A phenylalanine lies exposed on a β-strand of our target, a YubB ferredoxin-like domain-containing protein from Rothia. Around its ring are small polar, hydrophobic and charged side chains, with loops bordering the sheet.

The target sequence, possibly one domain of the protein, is: MANISTASGYATFEADTREVVQQLTEAVKPMSENDSYPTDFRWDDDRWPNDEGTRVRVGFVGFGRWAYCENVQWMPGIVEAQNVPELERERWSVLWDFSDMESGCDFCSNCKILIEHPAGVPVGQSTLTVLEDEVYARSTEGHSLLRYPSLY

The starting design, a 69-residue minibinder, is: MTPKEFFEEAKKKLEEIKKNYPGDPEGAILLKTVVDHAAGYAMEVPGAMDEAAKLILEVHKASEELLNA

Structure prediction before any mutation:
């Protein structure tokens, strides 16, 4: 399994009202249910909202194929499938901000990906902008600070 | 290793790195080895994925703190 990436970081949900942000964060929960999503994904339970509730930061960990930034591109389709009229009517955005590390390989990257939904547009037609995708660390050997168990 | 033993050891190493490498980029590199081990363990041990994901997010937060210290 040398080509499995581990992504960890945050998604920040933003809209004009607390209610739309709440609906958006509810609509993305299926991403963490082993369905047609291509990788294993887990939302963190803690949330960090601004005072108005119009911006909420949520942690995540994802396991997937190399170039994990492609996996976040599925979010609008998952949200659209929830059939939430407010999420089509209202504008909103999601900023994905995470580190991507491939186990068994020697690089790590930082990714920032902005998904934007204009008001009145089908959710699946949301736009995606890659703001950052940079390799920032390389290792040819694992660091041996943990005894990896050989329990198999 | 049982899952309990594995995650206790991994969390101990996480705390050791946080204590010994504040503000040190080497600490961030060492934290990535904890991520690699947790991910590898979760891929091979049934039932370990949820706890591994929590640990990996903790490591991510620790890496941010070290790099910004």
């Amino acid at each position: 399994m040398a080509n499995i990436s581990t992504a960890s970081g945050y998604a920040t949900f933003e809209a004009d009202t607390r209610e739309v942000v709440q609906q958006l964060t509810e609509a993305v929960k299926p991403m963490s249910e082993n369905d047609s999503y291509p990788t294993d994904f887990r939302w963190d339970d803690d949330r960090w909202p601004n005072d108005e509730g119009t911006r909420v930061r949520v942690g995540f960990v994802g396991f997937g194929r190399w170039a994990y930034c492609e996996n976040v591109q599925w979010m609008p389709g998952i949200v659209e499938a929830q059939n939430v009229p407010e999420l089509e009517r209202e504008r909103w955005s999601v900023l994905w901000d995470f580190s991507d590390m491939e186990s068994g390989c020697d690089f790590c990257s930082n990714c920032k990906i902005l998904i934007e939904h204009p008001a009145g547009v089908p959710v699946g037609q949301s736009t995606l902008t890659v703001l950052e995708d940079e390799v920032y660390a390389r290792s040819t050997e694992g660091h041996s600070l943990l005894r990896y168990p050989s329990l198999y | 290793m049982t899952p309990k033993e594995f995650f206790e050891e991994a969390k101990k190493k996480l705390e050791e790195i946080k204590k010994n490498y504040p503000g040190d980029p080497e600490g961030a590199i060492l934290l990535k080895t904890v991520v690699d081990h947790a991910a590898g363990y979760a891929m091979e041990v049934p039932g370990a994925m949820d706890e591994a994901a929590k640990l990996i997010l903790e490591v991510h937060k620790a890496s941010e703190e070290l790099l910004n210290a």

All structures and outcomes here are computed, and none is measured. The binder meets the target through helices 2 and 3. Each round makes one mutation in the parent, the best binder so far, and only improvements are carried forward.

We begin with H to I at position 60, in helix 3, and computed binding goes down. The histidine hydrogen-bonds to the side chain and backbone of target S8 and rests against G9 and Y10. The mutant cannot be placed reliably, but isoleucine's inability to form those bonds is a plausible cause.

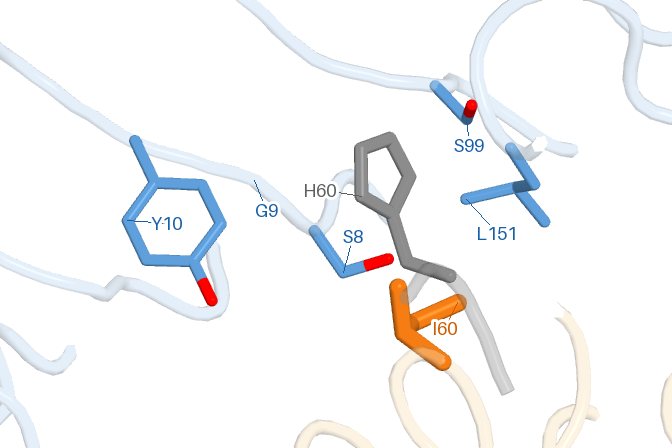
H to I at position 60, with the old side chain gray, the new one orange, and target residues including S8, G9 and Y10 blue. Each close-up shows one of several predicted models, with close polar atoms joined by dashes; the text goes by what most predictions agree on, which may be fewer bonds.

D to L at position 50, also in helix 3, gives lower predicted affinity. The aspartate forms a salt bridge with target R42. No dependable pose emerges for leucine, which presumably leaves that positive charge without its partner.

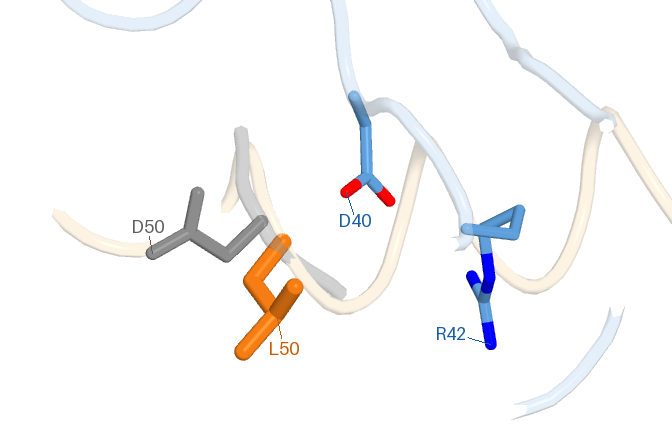
D to L at position 50, near target D40 and R42.

L to V at position 57, on the same helix, underperforms in silico. Leucine lies against target D44, G59 and V61. Valine is shorter and less suited to a helix, and either could matter, though the mutant's placement is uncertain.

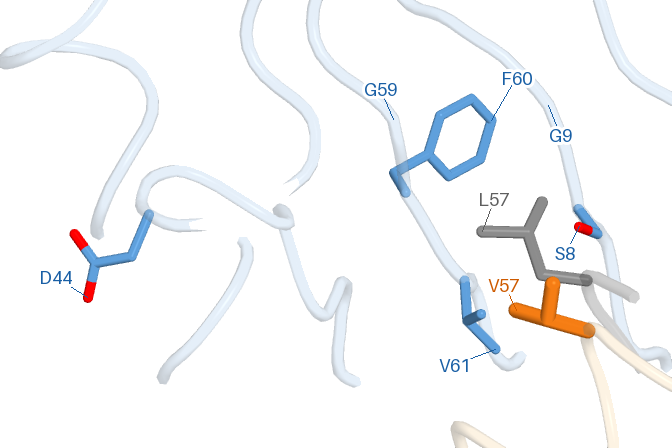
L to V at position 57, near target D44, G59 and V61.

With M to K at position 49, in helix 3, predicted binding is stronger. Lysine keeps methionine's contacts with target D40 and F63, the exposed phenylalanine, and adds a salt bridge to D40. A hydrocarbon stem with a positive tip seems well matched to a ring beside an acid. The binder also shifts: its D36 pairs with target R138 and its M43 reaches target I4, while its A39 leaves F63. This mutant becomes the parent.

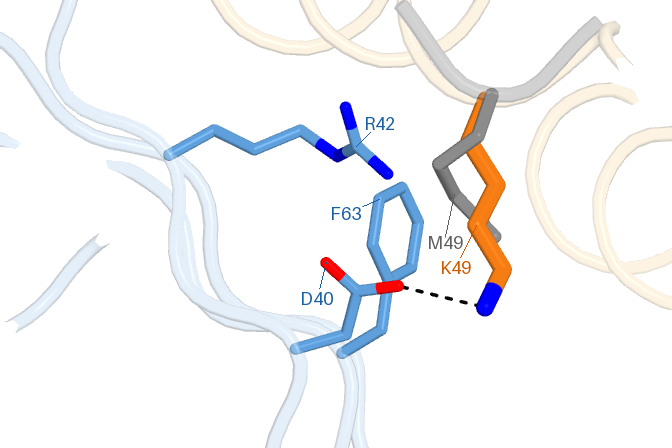
M to K at position 49, near target D40, R42 and F63.

The next round tries D to I at position 36, in helix 2, and predicted affinity is lower. Isoleucine still touches target M101 but gives up the salt bridge to R138, and binder M43 slips off target I4 as the pose moves. Hydrophobic contact apparently cannot replace the charge pair.

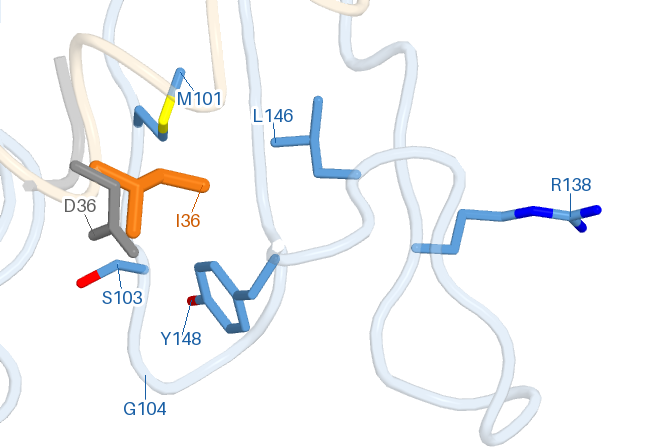
D to I at position 36, near target M101 and R138.

H to R at position 60 makes predicted binding weaker. Arginine hydrogen-bonds to target S8, including its backbone, but loses histidine's contact with Y10. Taken with the isoleucine result, this suggests that the site prefers a compact ring that can also hydrogen-bond.

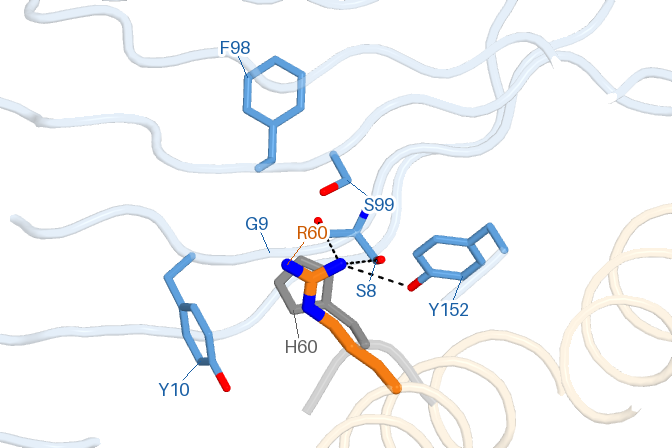
H to R at position 60, near target S8 and Y10.

For D to F at position 36, computed binding goes down. The binder adopts a different pose, with the ring against target T6, S99 and M101 and no bridge to R138. As with isoleucine, the missing charge is a likely cost.

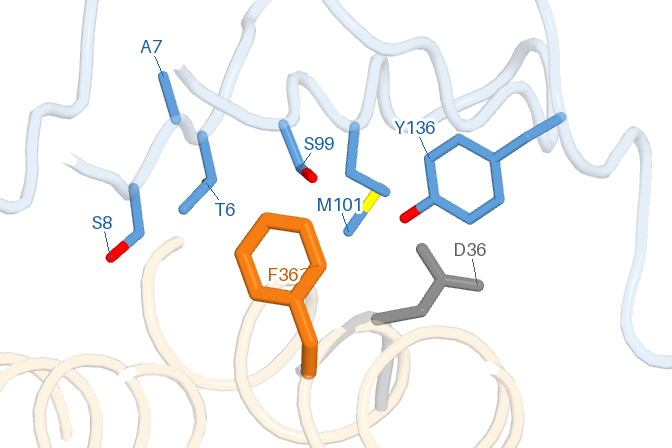
D to F at position 36, with the old binder overlaid on the new pose, near target T6, S99 and M101.

M to F at position 43, in helix 2, underperforms in silico. Methionine touches both target I4 and F63, whereas phenylalanine, in a shifted pose, keeps only I4. A flexible chain may span this patch better than a rigid ring.

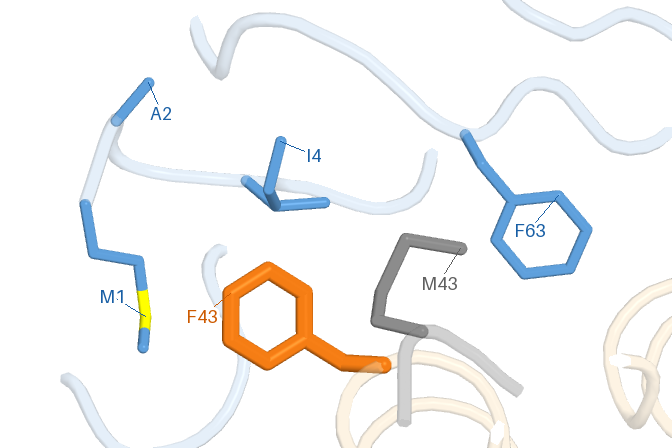
M to F at position 43, near target I4 and F63.

With K to E at position 32, in helix 2, predicted affinity is much higher. The lysine sits against target R138, putting like charges together. Glutamate instead hydrogen-bonds to target S144 and the backbone of L145, and nestles against L145 and L146. As the pose shifts, binder D36 gains hydrogen bonds to target S103, and binder V59 meets target L146. Relieving the repulsion probably lets the binder settle against these loops. The new parent carries both E32 and K49.

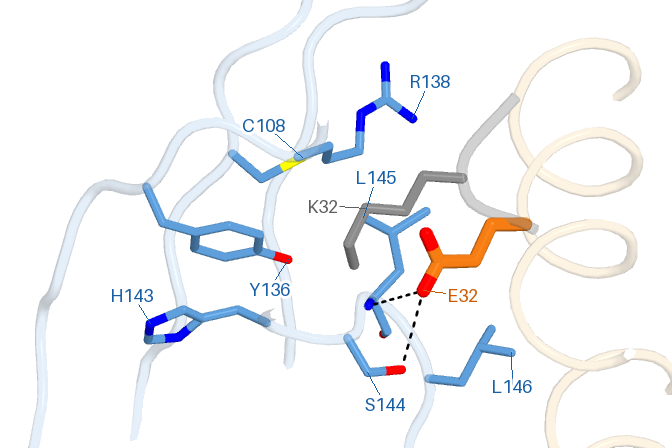
K to E at position 32, near target R138, S144, L145 and L146.

V to W at position 35, a turn along helix 2, sends computed binding sharply down. Valine touches target L145, while tryptophan spreads over T6, A7, S8, S99 and M101. The binder moves, and its D36 loses hydrogen bonds to target S103 and G104. A large side chain can evidently gain contacts at its neighbor's expense.

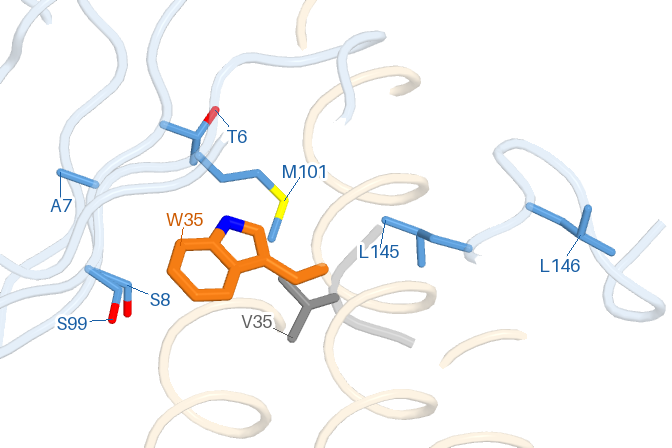
V to W at position 35, near target T6, M101 and L145.

After D to H at position 36, predicted binding is far weaker. In this parent, aspartate pairs with target R138, hydrogen-bonds to S103 and the G104 backbone, and touches M101. Histidine yields no trustworthy pose, but like isoleucine and phenylalanine it lacks the small carboxylate that this network seems to need.

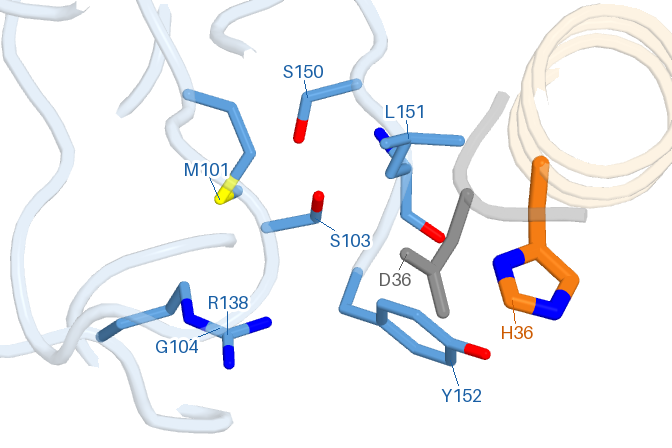
D to H at position 36, near target S103, G104 and R138.

K to R at position 49 underperforms by a wide margin in silico. Lysine bridges to target D40 while lying against R42 and F63. Arginine keeps the charge, but its broader tip may fit poorly beside R42. Without a reliable model of the mutant, that remains a guess.

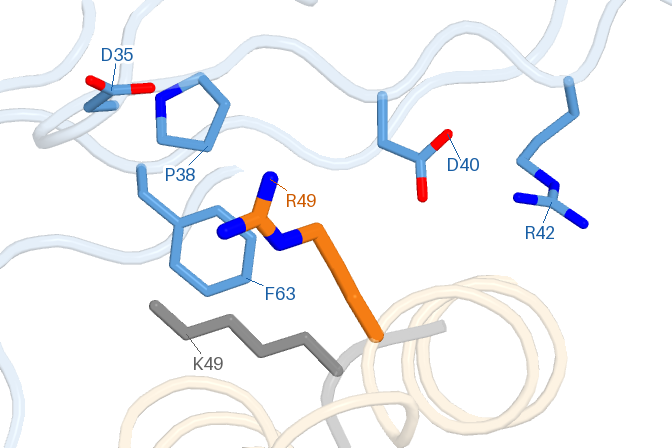
K to R at position 49, near target D40, R42 and F63.

I to Q at position 56, in helix 3, gives much lower predicted affinity. Isoleucine makes a hydrophobic contact with target V61. The mutant's pose is unresolved, but an amide would probably shed water there without gaining hydrogen bonds in return.

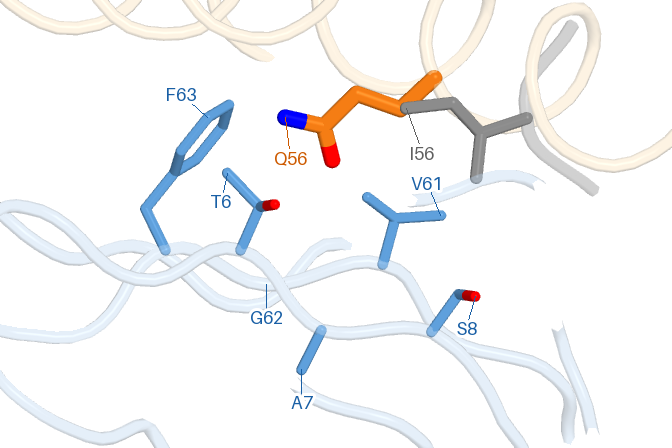
I to Q at position 56, near target T6, V61 and F63.

In the round with M to R at position 43, computed binding goes down steeply. Arginine retains contact with target I4 and F63 and adds hydrogen bonds to T6 and the S5 backbone. Other binder residues gain contacts too, but D36 loses its hold on target M101 and S103. That loss, or a charge on a hydrophobic patch, may outweigh the gains.

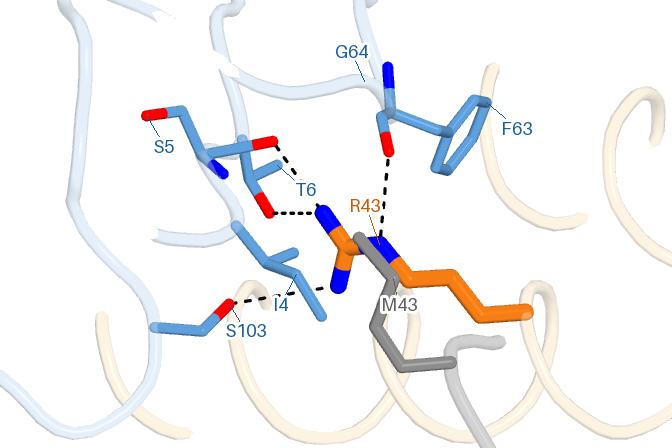
M to R at position 43, near target I4, S5, T6 and F63.

K to M at position 61, in helix 3, leaves predicted binding much weaker. Lysine forms salt bridges with target D44 and D46 and leans on W48 and P149. Methionine touches D46 and W48 in a different pose and cannot form the bridges, which suggests that the charge helps orient the binder.

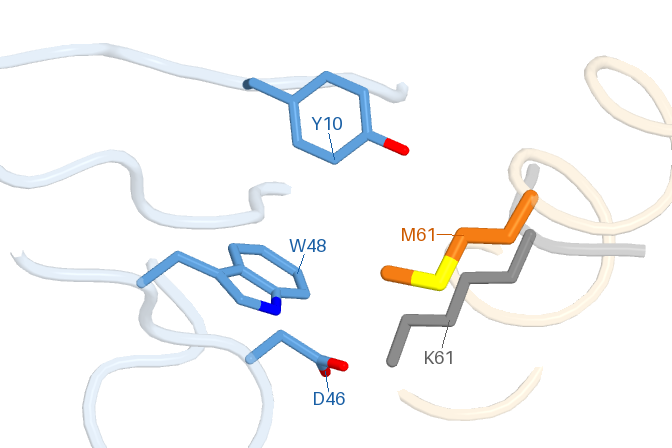
K to M at position 61, with the old binder overlaid on the new pose, near target D46 and W48.

With V to R at position 59, in helix 3, predicted affinity is far lower. Valine's contact with target L146 gives way to a hydrogen bond with S8. In the shifted pose, binder H37 reaches target L151, but binder E32 lets go of target S144 and L145. Loosening that stretch of loop is the likely cost.

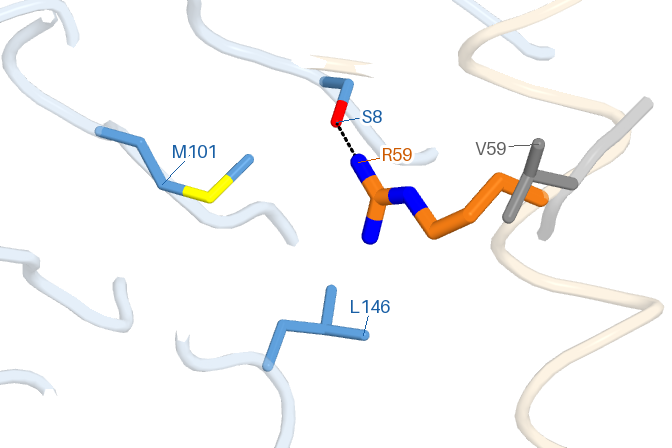
V to R at position 59, near target S8 and L146.

K to R at position 61 underperforms in silico. Arginine keeps the bridge to target D44 and the contact with W48, but loses D46 and P149. Binder E32 and V59 also leave target L146, and binder E64 leaves target Y148. Retaining the charge may explain why the drop is smaller than with methionine.

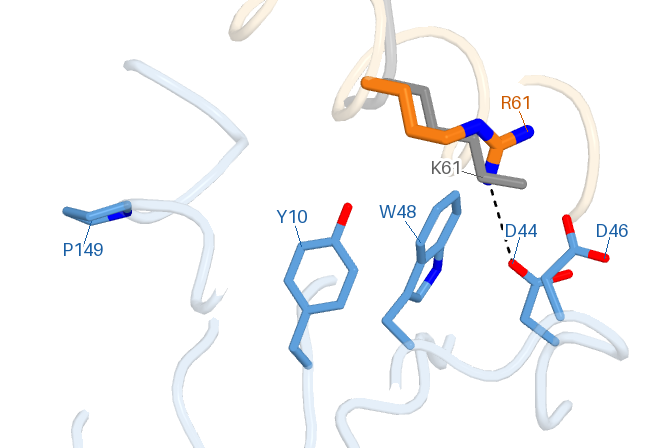
K to R at position 61, near target D44, D46, W48 and P149.

For L to F at position 57, computed binding goes down. The ring keeps target D44, F60 and V61 and trades G59 for R42 and W43. The binder shifts, its V35 meeting target M101 and its E64 pairing with target R57, while its D36 loses hydrogen bonds to target S103 and G104. Since the smaller valine also fares worse, leucine seems to have the size this spot prefers.

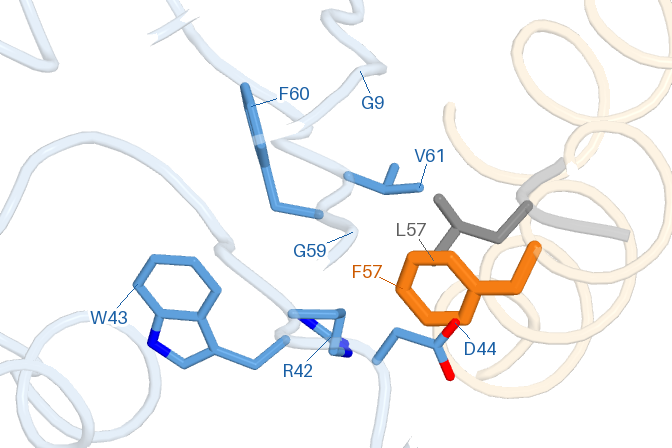
L to F at position 57, near target R42, W43, D44 and V61.

The best design combines M to K at position 49 with K to E at position 32. Its interface is modelled with confidence, and its predicted binding is far stronger than the starting design's.

Its sequence is: MTPKEFFEEAKKKLEEIKKNYPGDPEGAILLETVVDHAAGYAMEVPGAKDEAAKLILEVHKASEELLNA

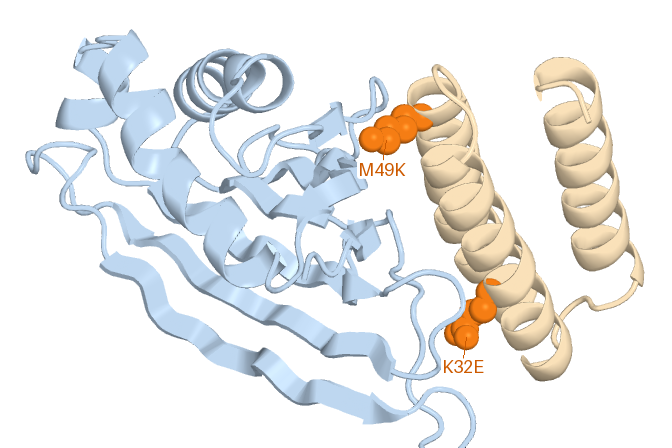
The final complex, with the target pale blue, the binder pale orange, and the mutated side chains E32 and K49 as orange spheres.

Against this target, the predictions favor a hydrophobic center with matched charges around it. Helix 2 wants acids: E32 for target S144 and the L145 backbone, and D36 for target S103, G104 and R138. Helix 3 wants K49 for target D40, D50 for target R42, K61 for target D44 and D46, and H60 for target S8 and Y10. Medium and small nonpolar side chains fill in between, with M43 on target I4 and F63, I56 and L57 on target V61, and V35 and V59 on target L145 and L146.

The predictions disfavor lysine at position 32, arginine in place of K49 or K61, aromatic bulk at 35, 43 or 57, and polar or charged groups at 43, 56 or 59. They also disfavor extra contacts that come at the price of the hydrogen bonds E32 and D36 make with the target's loops.